# A minibinder against a surface-adhesin protein E-like target

## The starting design

The starting design was a 79-residue helical minibinder, modelled with its second and third helices against the target, a surface-adhesin protein E-like domain-containing protein. Every effect reported here rests on a computed assessment of a predicted structure, and nothing was measured.

Target sequence: MKKLCLFLMLFSFTAITHAEEKKPLTEAELASQAKEVEVMLSNPKIGAQFTPLSKTDEDNTIGYSYLDKNSIKLHPYNNKIRIFKEVSNYVPALVQNIDNVKTPYHTVVINYYANCDKKEIAKGKIELIENYFAEGKLINTIDIPSRWMRAEKGDEKHKLMVIACSLPLNS

Starting binder: MTEDERYAREREAYLDELEREYPEIMSPDIREYLEFLLVQATGPSGPLEPAARERALAQYREQIRALLREIREYARRAA

Modelled complex:
């Protein structure tokens, strides 16, 4: 329920009037997607900077999400709160209509806040970025109000919180 | 024994080894995350070709040990 709503909000530019399902990809599109995935997964920063969290395969789009281990820092005003980035790559690119121009982006960065003692997490600013692993132009920023949510075992962001709270601070 | 069952046993044996080597930081949650990483190499959705699978496994094992050293260093500094 909550996962599907978030995905639709990030993916959707609301051009879909719904009940519309994505058409199956052609053989050429599937081959292109597979080749792009292979190239993206060959990035040597996977492991070193980006540690894997999840894979999704929905609406003809494959997503790979990572914790950016280099992004982990303390909140400037509350030393009980960690700030870090979840970096999600999408193949093929997602599209947002900006000023009537269909603008592709391969990366969604979600800034998170975590209280490691309470095992709670909150979303901050969401950034849509042109290329894989948050490289290239910032396409858009989405500032969605977010509440503190549990991130205990069984909760969607548990793995993210566990690793982000276990690693050293970068700074 | 199937190939999948053999890999599952090998993953468990390796995780048991890591728990003995890094006992102060090997919580159930950390162990579960390390298992997730190993499954990327030797699980059903991992590389189909044996040579690619062995390369991925070697890479993940190296990354896991680097990760565990980082976590242990941090835990010791916080102590």
């Amino acid at each position: 329920m909550k996962k599907l709503c978030l995905f639709l909000m990030l993916f959707s530019f609301t051009a879909i009037t719904h009940a519309e399902e994505k058409k199956p990809l052609t053989e050429a599109e599937l081959a292109s997607q597979a080749k792009e995935v292979e190239v993206m997964l060959s990035n040597p920063k996977i492991g070193a900077q980006f540690t894997p969290l999840s894979k999704t395969d929905e609406d003809n789009t494959i997503g790979y999400s990572y914790l950016d281990k280099n992004s982990i820092k303390l909140h400037p005003y509350n030393n009980k709160i960690r700030i870090f980035k979840e970096v999600s790559n999408y193949v093929p690119a997602l599209v947002q209509n900006i000023d009537n121009v269909k603008t592709p982006y391969h990366t969604v960065v979600i800034n998170y806040y975590a209280n490691c003692d309470k095992k709670e997490i909150a979303k901050g600013k969401i950034e849509l970025i042109e290329n894989y692993f948050a490289e290239g132009k910032l396409i858009n920023t989405i500032d969605i109000p977010s509440r503190w949510m549990r991130a205990e075992k069984g909760d969607e962001k548990h793995k993210l919180m566990v690793i982000a709270c276990s690693l050293p601070l970068n700074s | 024994m199937t190939e999948d069952e053999r890999y599952a046993r090998e993953r468990e044996a390796y995780l048991d080894e890591l728990e003995r080597e890094y006992p102060e930081i090997m919580s159930p949650d950390i162990r579960e995350y390390l298992e997730f990483l190993l499954v990327q190499a030797t699980g059903p959705s991992g590389p189909l070709e044996p040579a690619a699978r062995e390369r991925a496994l070697a890479q993940y094992r190296e990354q896991i040990r680097a990760l565990l050293r980082e976590i242990r260093e941090y835990a010791r500094r916080a102590a």

Binder helix 2 lay across a target strand (T51 to L53) and a target helix (H158 to I163). Binder helix 3 ran past the target's S166, L167 and P168, with polar contacts to its K69 and R82. Each step applied one or two swaps to the baseline, meaning the best design up to that point.

## The two contact helices

Step 1 combined Y60E and Y74F in helix 3. Y60 had only grazed the target's P52, while Y74 had hydrogen-bonded to target R82 and rested against it and S166 to P168. The pair sharply lowered predicted affinity and was dropped. No reliable bound structure emerged. Losing the hydroxyl that reached R82 may have mattered, but so may replacing the ring at 60 with a charge.

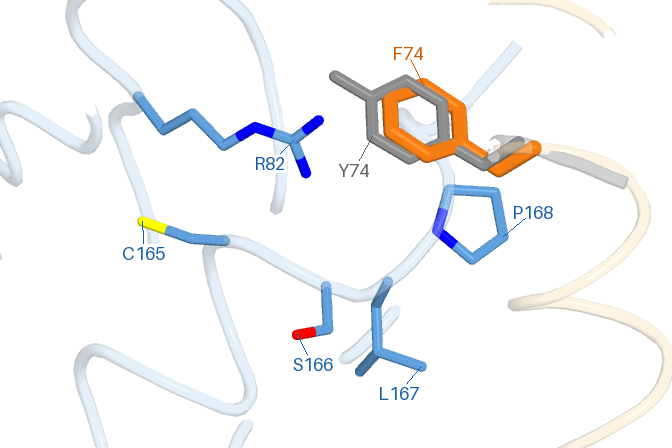
Y74F is shown with the old side chain in gray, the new one in orange, and target residues R82 and C165 to P168 in blue. In every panel, a dashed line is a polar contact in that particular model; some don't hold up in repeat predictions, and the text doesn't count them.

Step 2 paired Y33F with I71L. Y33 had hydrogen-bonded to the target's T51 and P52 backbone while lying against K159 and I163, and I71 had touched target S166. On this prediction, binding would be much weaker, so neither swap was kept. The binder could not be placed with confidence. Phenylalanine cannot make the hydroxyl's hydrogen bonds, a plausible cause, although leucine's different branching could also have contributed.

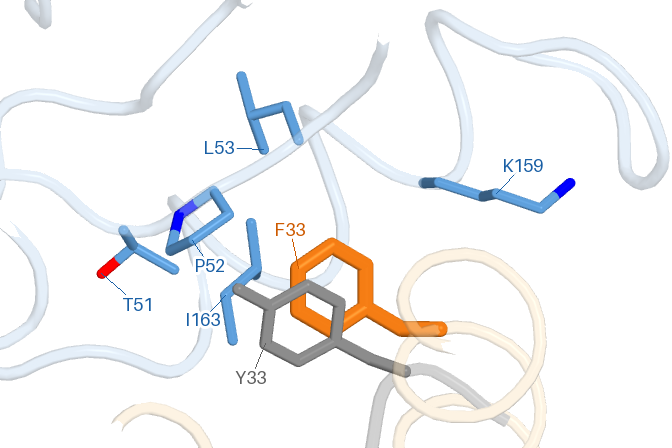
Y33F is shown near target residues T51, P52, L53, K159 and I163.

Step 3 made the single swap E32R, at a glutamate that had formed a salt bridge with the target's K153. It was predicted to weaken binding greatly and was discarded. Again there was no trustworthy complex. The likely reason was that arginine turned an attraction into a repulsion, on a surface that also carried target K159.

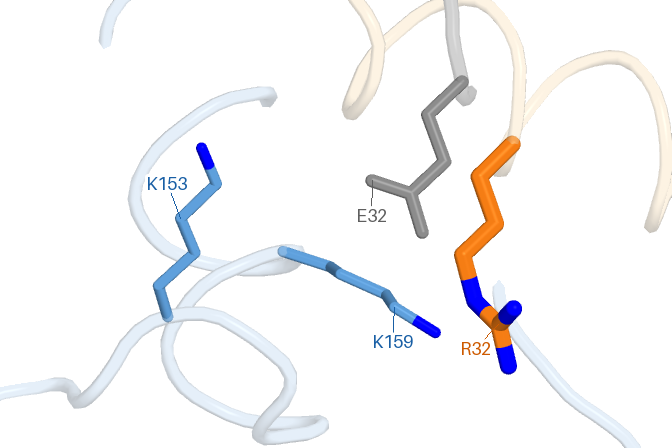
E32R is shown near the target's K153 and K159.

## Helix 3 and the connecting loop

Step 4 brought together Y7F and Y74E. Y7, in helix 1, had no lasting target contact, and Y74 had its hydrogen bond to target R82 and its packing along S166 to P168. Against the baseline, modelled binding was stronger, and both swaps were carried forward. E74 formed a salt bridge with R82 and still lay against S166, L167 and P168, although the binder's R77 now sat near the like charge of R82. F7 remained out of contact. The new charge pair was the likelier source of the gain, but neither swap was tried alone.

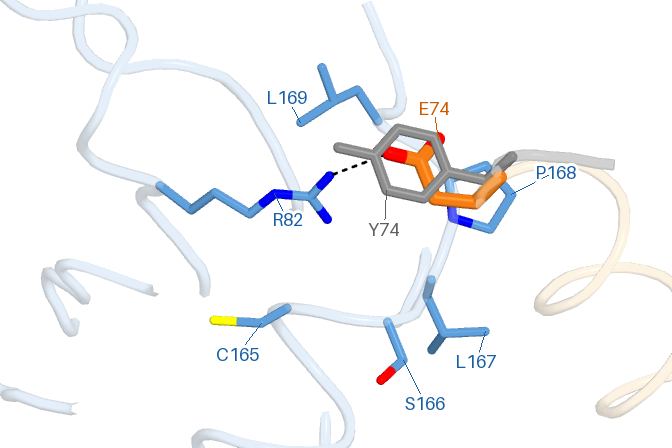
Y74E is shown with target residues R82 and C165 to L169.

Step 5 introduced S45D in the loop between helices 2 and 3, where serine had made no consistent contact. With this swap, the hold on the target was expected to strengthen, and it joined the baseline. D45 formed a salt bridge with the target's K55. An acid probably suited this lysine-bearing edge, though exposed loop salt bridges are often fleeting.

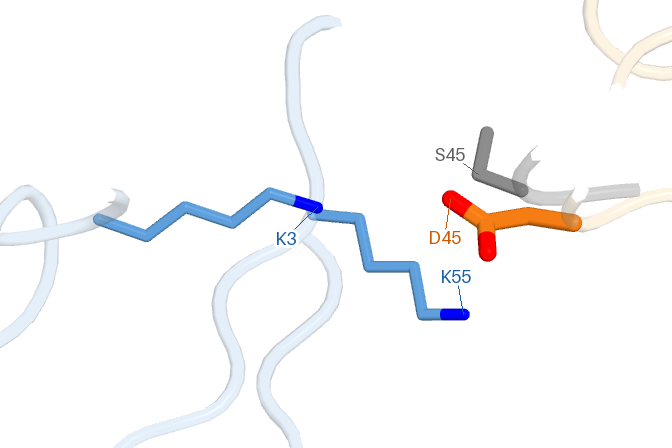
S45D is shown with the target's K3 and K55.

## The face of helix 2

Step 6 tried F36L, at a ring that had rested on the target's P52 and L53. Predicted affinity worsened markedly, and F36 stayed. Leucine touched target L53 and K159 but no longer P52, and binder D45 lost its bridge to K55. Aromatic rings pack well against proline, and the smaller, branched side chain probably could not cover the same surface.

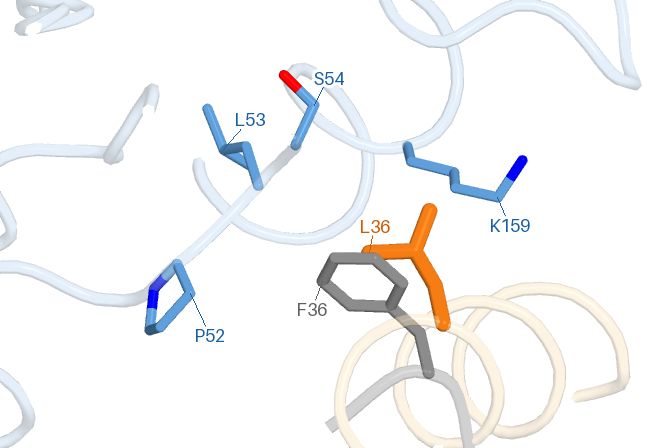
F36L is shown with target residues P52, L53, S54 and K159.

Step 7 made D29L. The aspartate had hydrogen-bonded to the target's H158 and leaned on H158 and V162. The swap lowered computed affinity by a wide margin and was set aside. Leucine lay against target H158, K159 and V162, and binder F36 gained contact with S54, but the hydrogen bond disappeared, as did binder E32's bridge to K153. Extra nonpolar contact apparently could not replace a small acid in these basic surroundings.

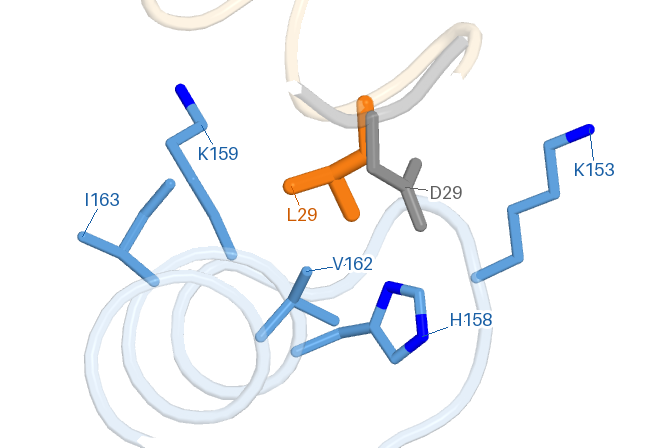
D29L is shown with target residues K153, H158, K159, V162 and I163.

Step 8 tested L37M, where leucine had sat against the target's P52. In the model, this would make binding weaker, so the baseline stood. Methionine only brushed target T51 and P52, and the bridge from binder D45 to K55 was absent. The longer, more flexible chain seemed to fit the proline less snugly.

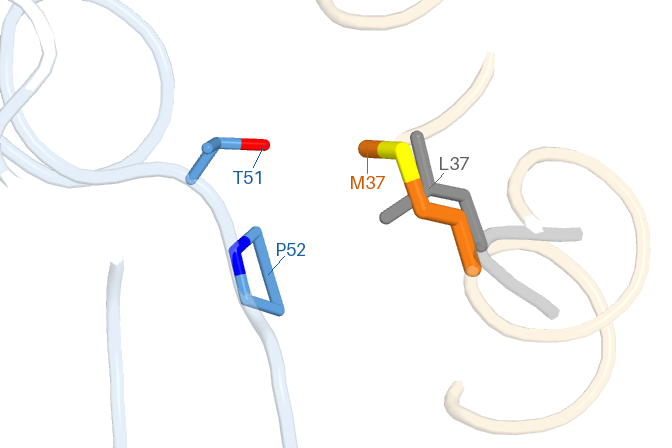
L37M is shown with the target's T51 and P52.

## The acidic contacts and their surroundings

Step 9 made E74D, shortening the side chain that had bridged to target R82 and lain along S166 to P168. This was predicted to weaken binding and was not retained. Aspartate touched only P168 and made no salt bridge. Binder R77 was no longer close to R82, but that did not make up the loss. The charge was unchanged, so reach probably mattered as well.

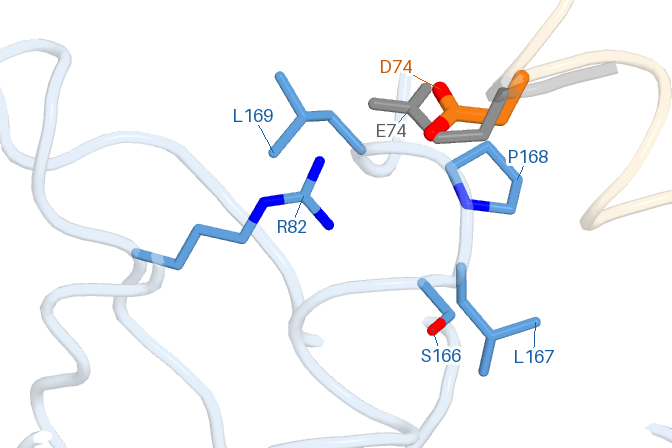
E74D is shown with target residues R82 and S166 to L169.

Step 10 combined D29Q and F36Y. D29 had supplied the hydrogen bond to target H158 and touched V162, while F36 had covered target P52 and L53. Compared with the baseline, predicted binding was far weaker, and both swaps were dropped. Q29 still touched H158 and V162 but without the hydrogen bond, and binder E32 lost its bridge to K153. Y36 kept the ring's contacts, added target S54, and hydrogen-bonded to the backbone of L53 and S54. The losses resembled those of D29L, pointing toward position 29, though F36Y was never judged alone.

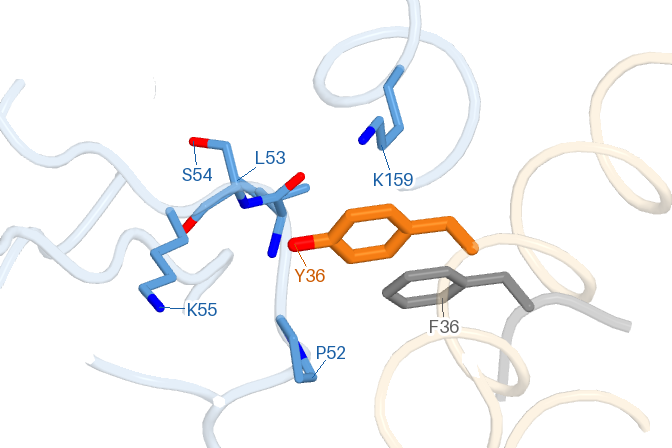
F36Y is shown with target residues P52 to K55 and K159.

Step 11 paired L48H in the loop with E62A in helix 3, neither at a position in regular contact with the target. Together they were expected to strengthen the interaction, and they entered the baseline. Neither new residue made a lasting contact, and binder D45 lost its bridge to K55, so the contacts did not explain the gain. An effect on the binder's own shape was possible. The result also suggested that the loop bridge was dispensable.

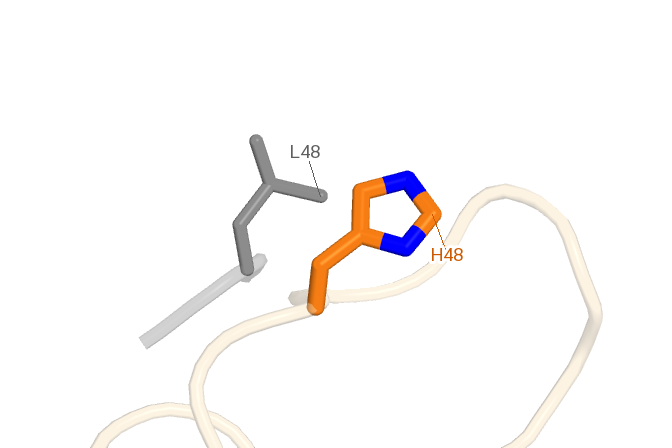
L48H is shown with no target residue near enough to be drawn.

Step 12 tried D29R, at the aspartate that had hydrogen-bonded to target H158 and touched V162. Modelled affinity fell steeply, and D29 was retained. Arginine also hydrogen-bonded to H158 and lay against H158 and V162, while binder F36 lost a contact it had by then made with K159. The hydrogen bond alone was evidently not enough. All three replacements at 29 were larger and lacked the negative charge, so either property could have mattered.

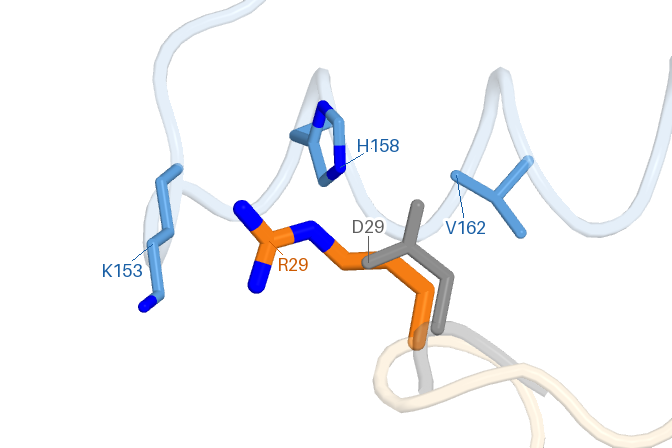
D29R is shown with target residues K153, H158 and V162.

## Opposite the target's P52 and P168

Step 13 joined Y33F with E70K. Y33 had made its hydrogen bonds to target T51 and the P52 backbone, and E70 had bridged to target K69 while touching L167 and P168. The pair greatly reduced predicted affinity and was discarded. No dependable binding arrangement was found. Either the missing hydroxyl or a lysine facing K69 could have been responsible.

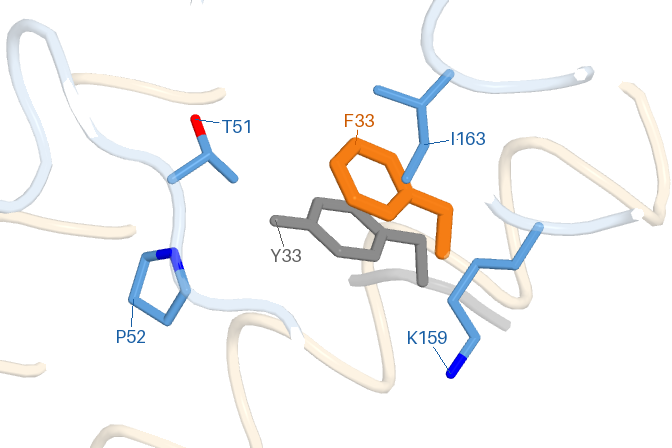
Y33F is shown near target residues T51, P52, K159 and I163.

Step 14 made E74L, at the glutamate that had paired with target R82 and packed along S166 to P168. By this prediction, binding would be much weaker, so E74 stayed. Leucine touched only P168, binder E70 lost contact with L167, and binder R77 was no longer near R82. Taken with the earlier variants, this suggested that position 74 needed a polar tip long enough to reach R82, which only tyrosine and glutamate had supplied.

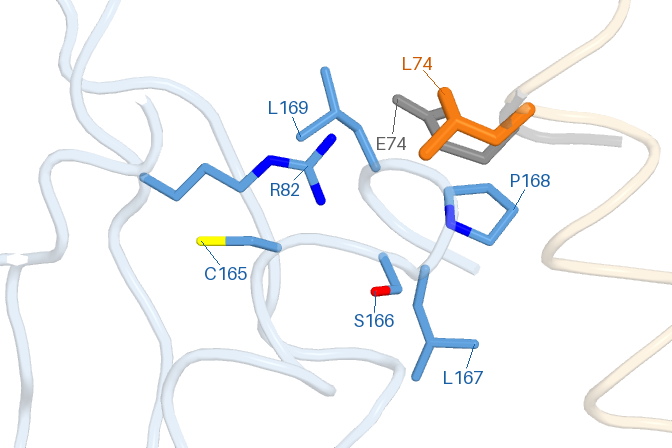
E74L is shown with target residues R82 and C165 to L169.

Step 15 combined Y60N and I71A. Y60 had skimmed the target's P52, and I71 had rested on target S166. The swaps were predicted to weaken binding severely and were not kept. The model gave no credible complex. Both removed bulk, perhaps undermining the binder's own packing as much as the interface, but their effects could not be separated.

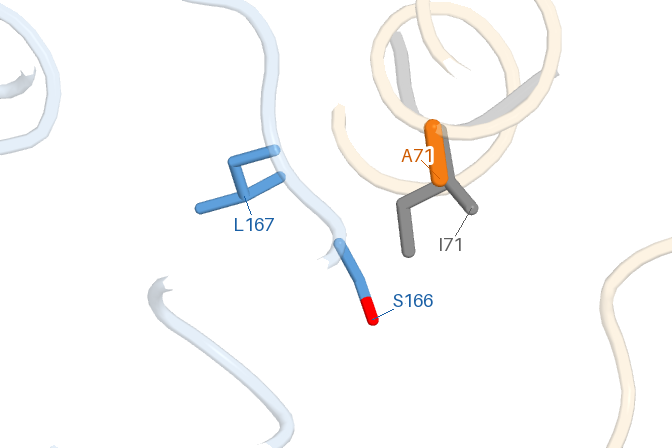
I71A is shown near the target's S166 and L167.

Step 16 introduced Q40I in helix 2, where glutamine had no persistent target contact. Relative to the baseline, computed binding was weaker, and Q40 remained. Isoleucine reached target P52 and binder D29 gained packing against H158, but binder F36 lost K159. The branched side chain may have nudged the helix, though the contacts offered no clear explanation.

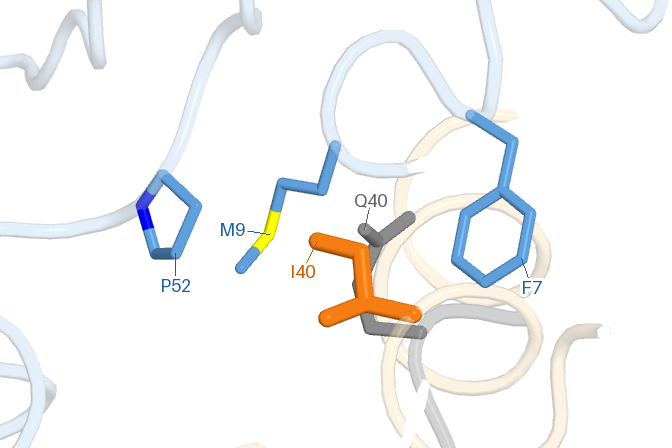
Q40I is shown with the target's F7, M9 and P52.

## The resulting complex

The best design was the one from step 11, carrying Y7F, S45D, L48H, E62A and Y74E. It was predicted to bind far better than the start, with a confidently modelled interface. Of the five changed residues, only E74 kept a steady target contact.

Final binder: MTEDERFAREREAYLDELEREYPEIMSPDIREYLEFLLVQATGPDGPHEPAARERALAQYRAQIRALLREIREEARRAA

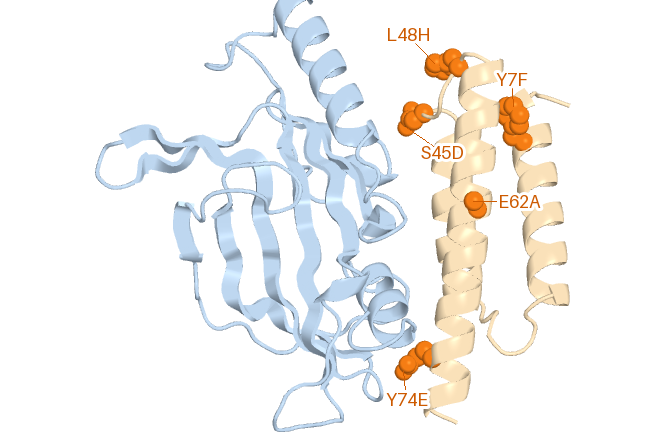
The whole final complex is shown with the target in pale blue, the binder in pale orange, and side chains that differ from the start as orange spheres.

## What the target wants

The predictions favored acids facing the target's basic residues: a short aspartate at binder position 29 for H158, and glutamates at 32 for K153 and at 74 for R82. Glutamate at 70, opposite K69, fitted the pattern but was never changed alone. Aspartate at 45 helped when introduced, although its bridge did not last.

Around the target's P52, they favored an aromatic ring at binder position 36 and leucine at 37. The binder's Y33, with its hydrogen bonding, and the bulky Y60 and I71 also looked worth keeping, though each was altered only in paired swaps. Binder Q63 and L67 touched target G47 and L167 and went untested.

The models argued against reversing the interface acids, shortening E74, or trading these acids for hydrophobic side chains. Added contact was no guarantee of better predicted binding, as D29L and Q40I showed.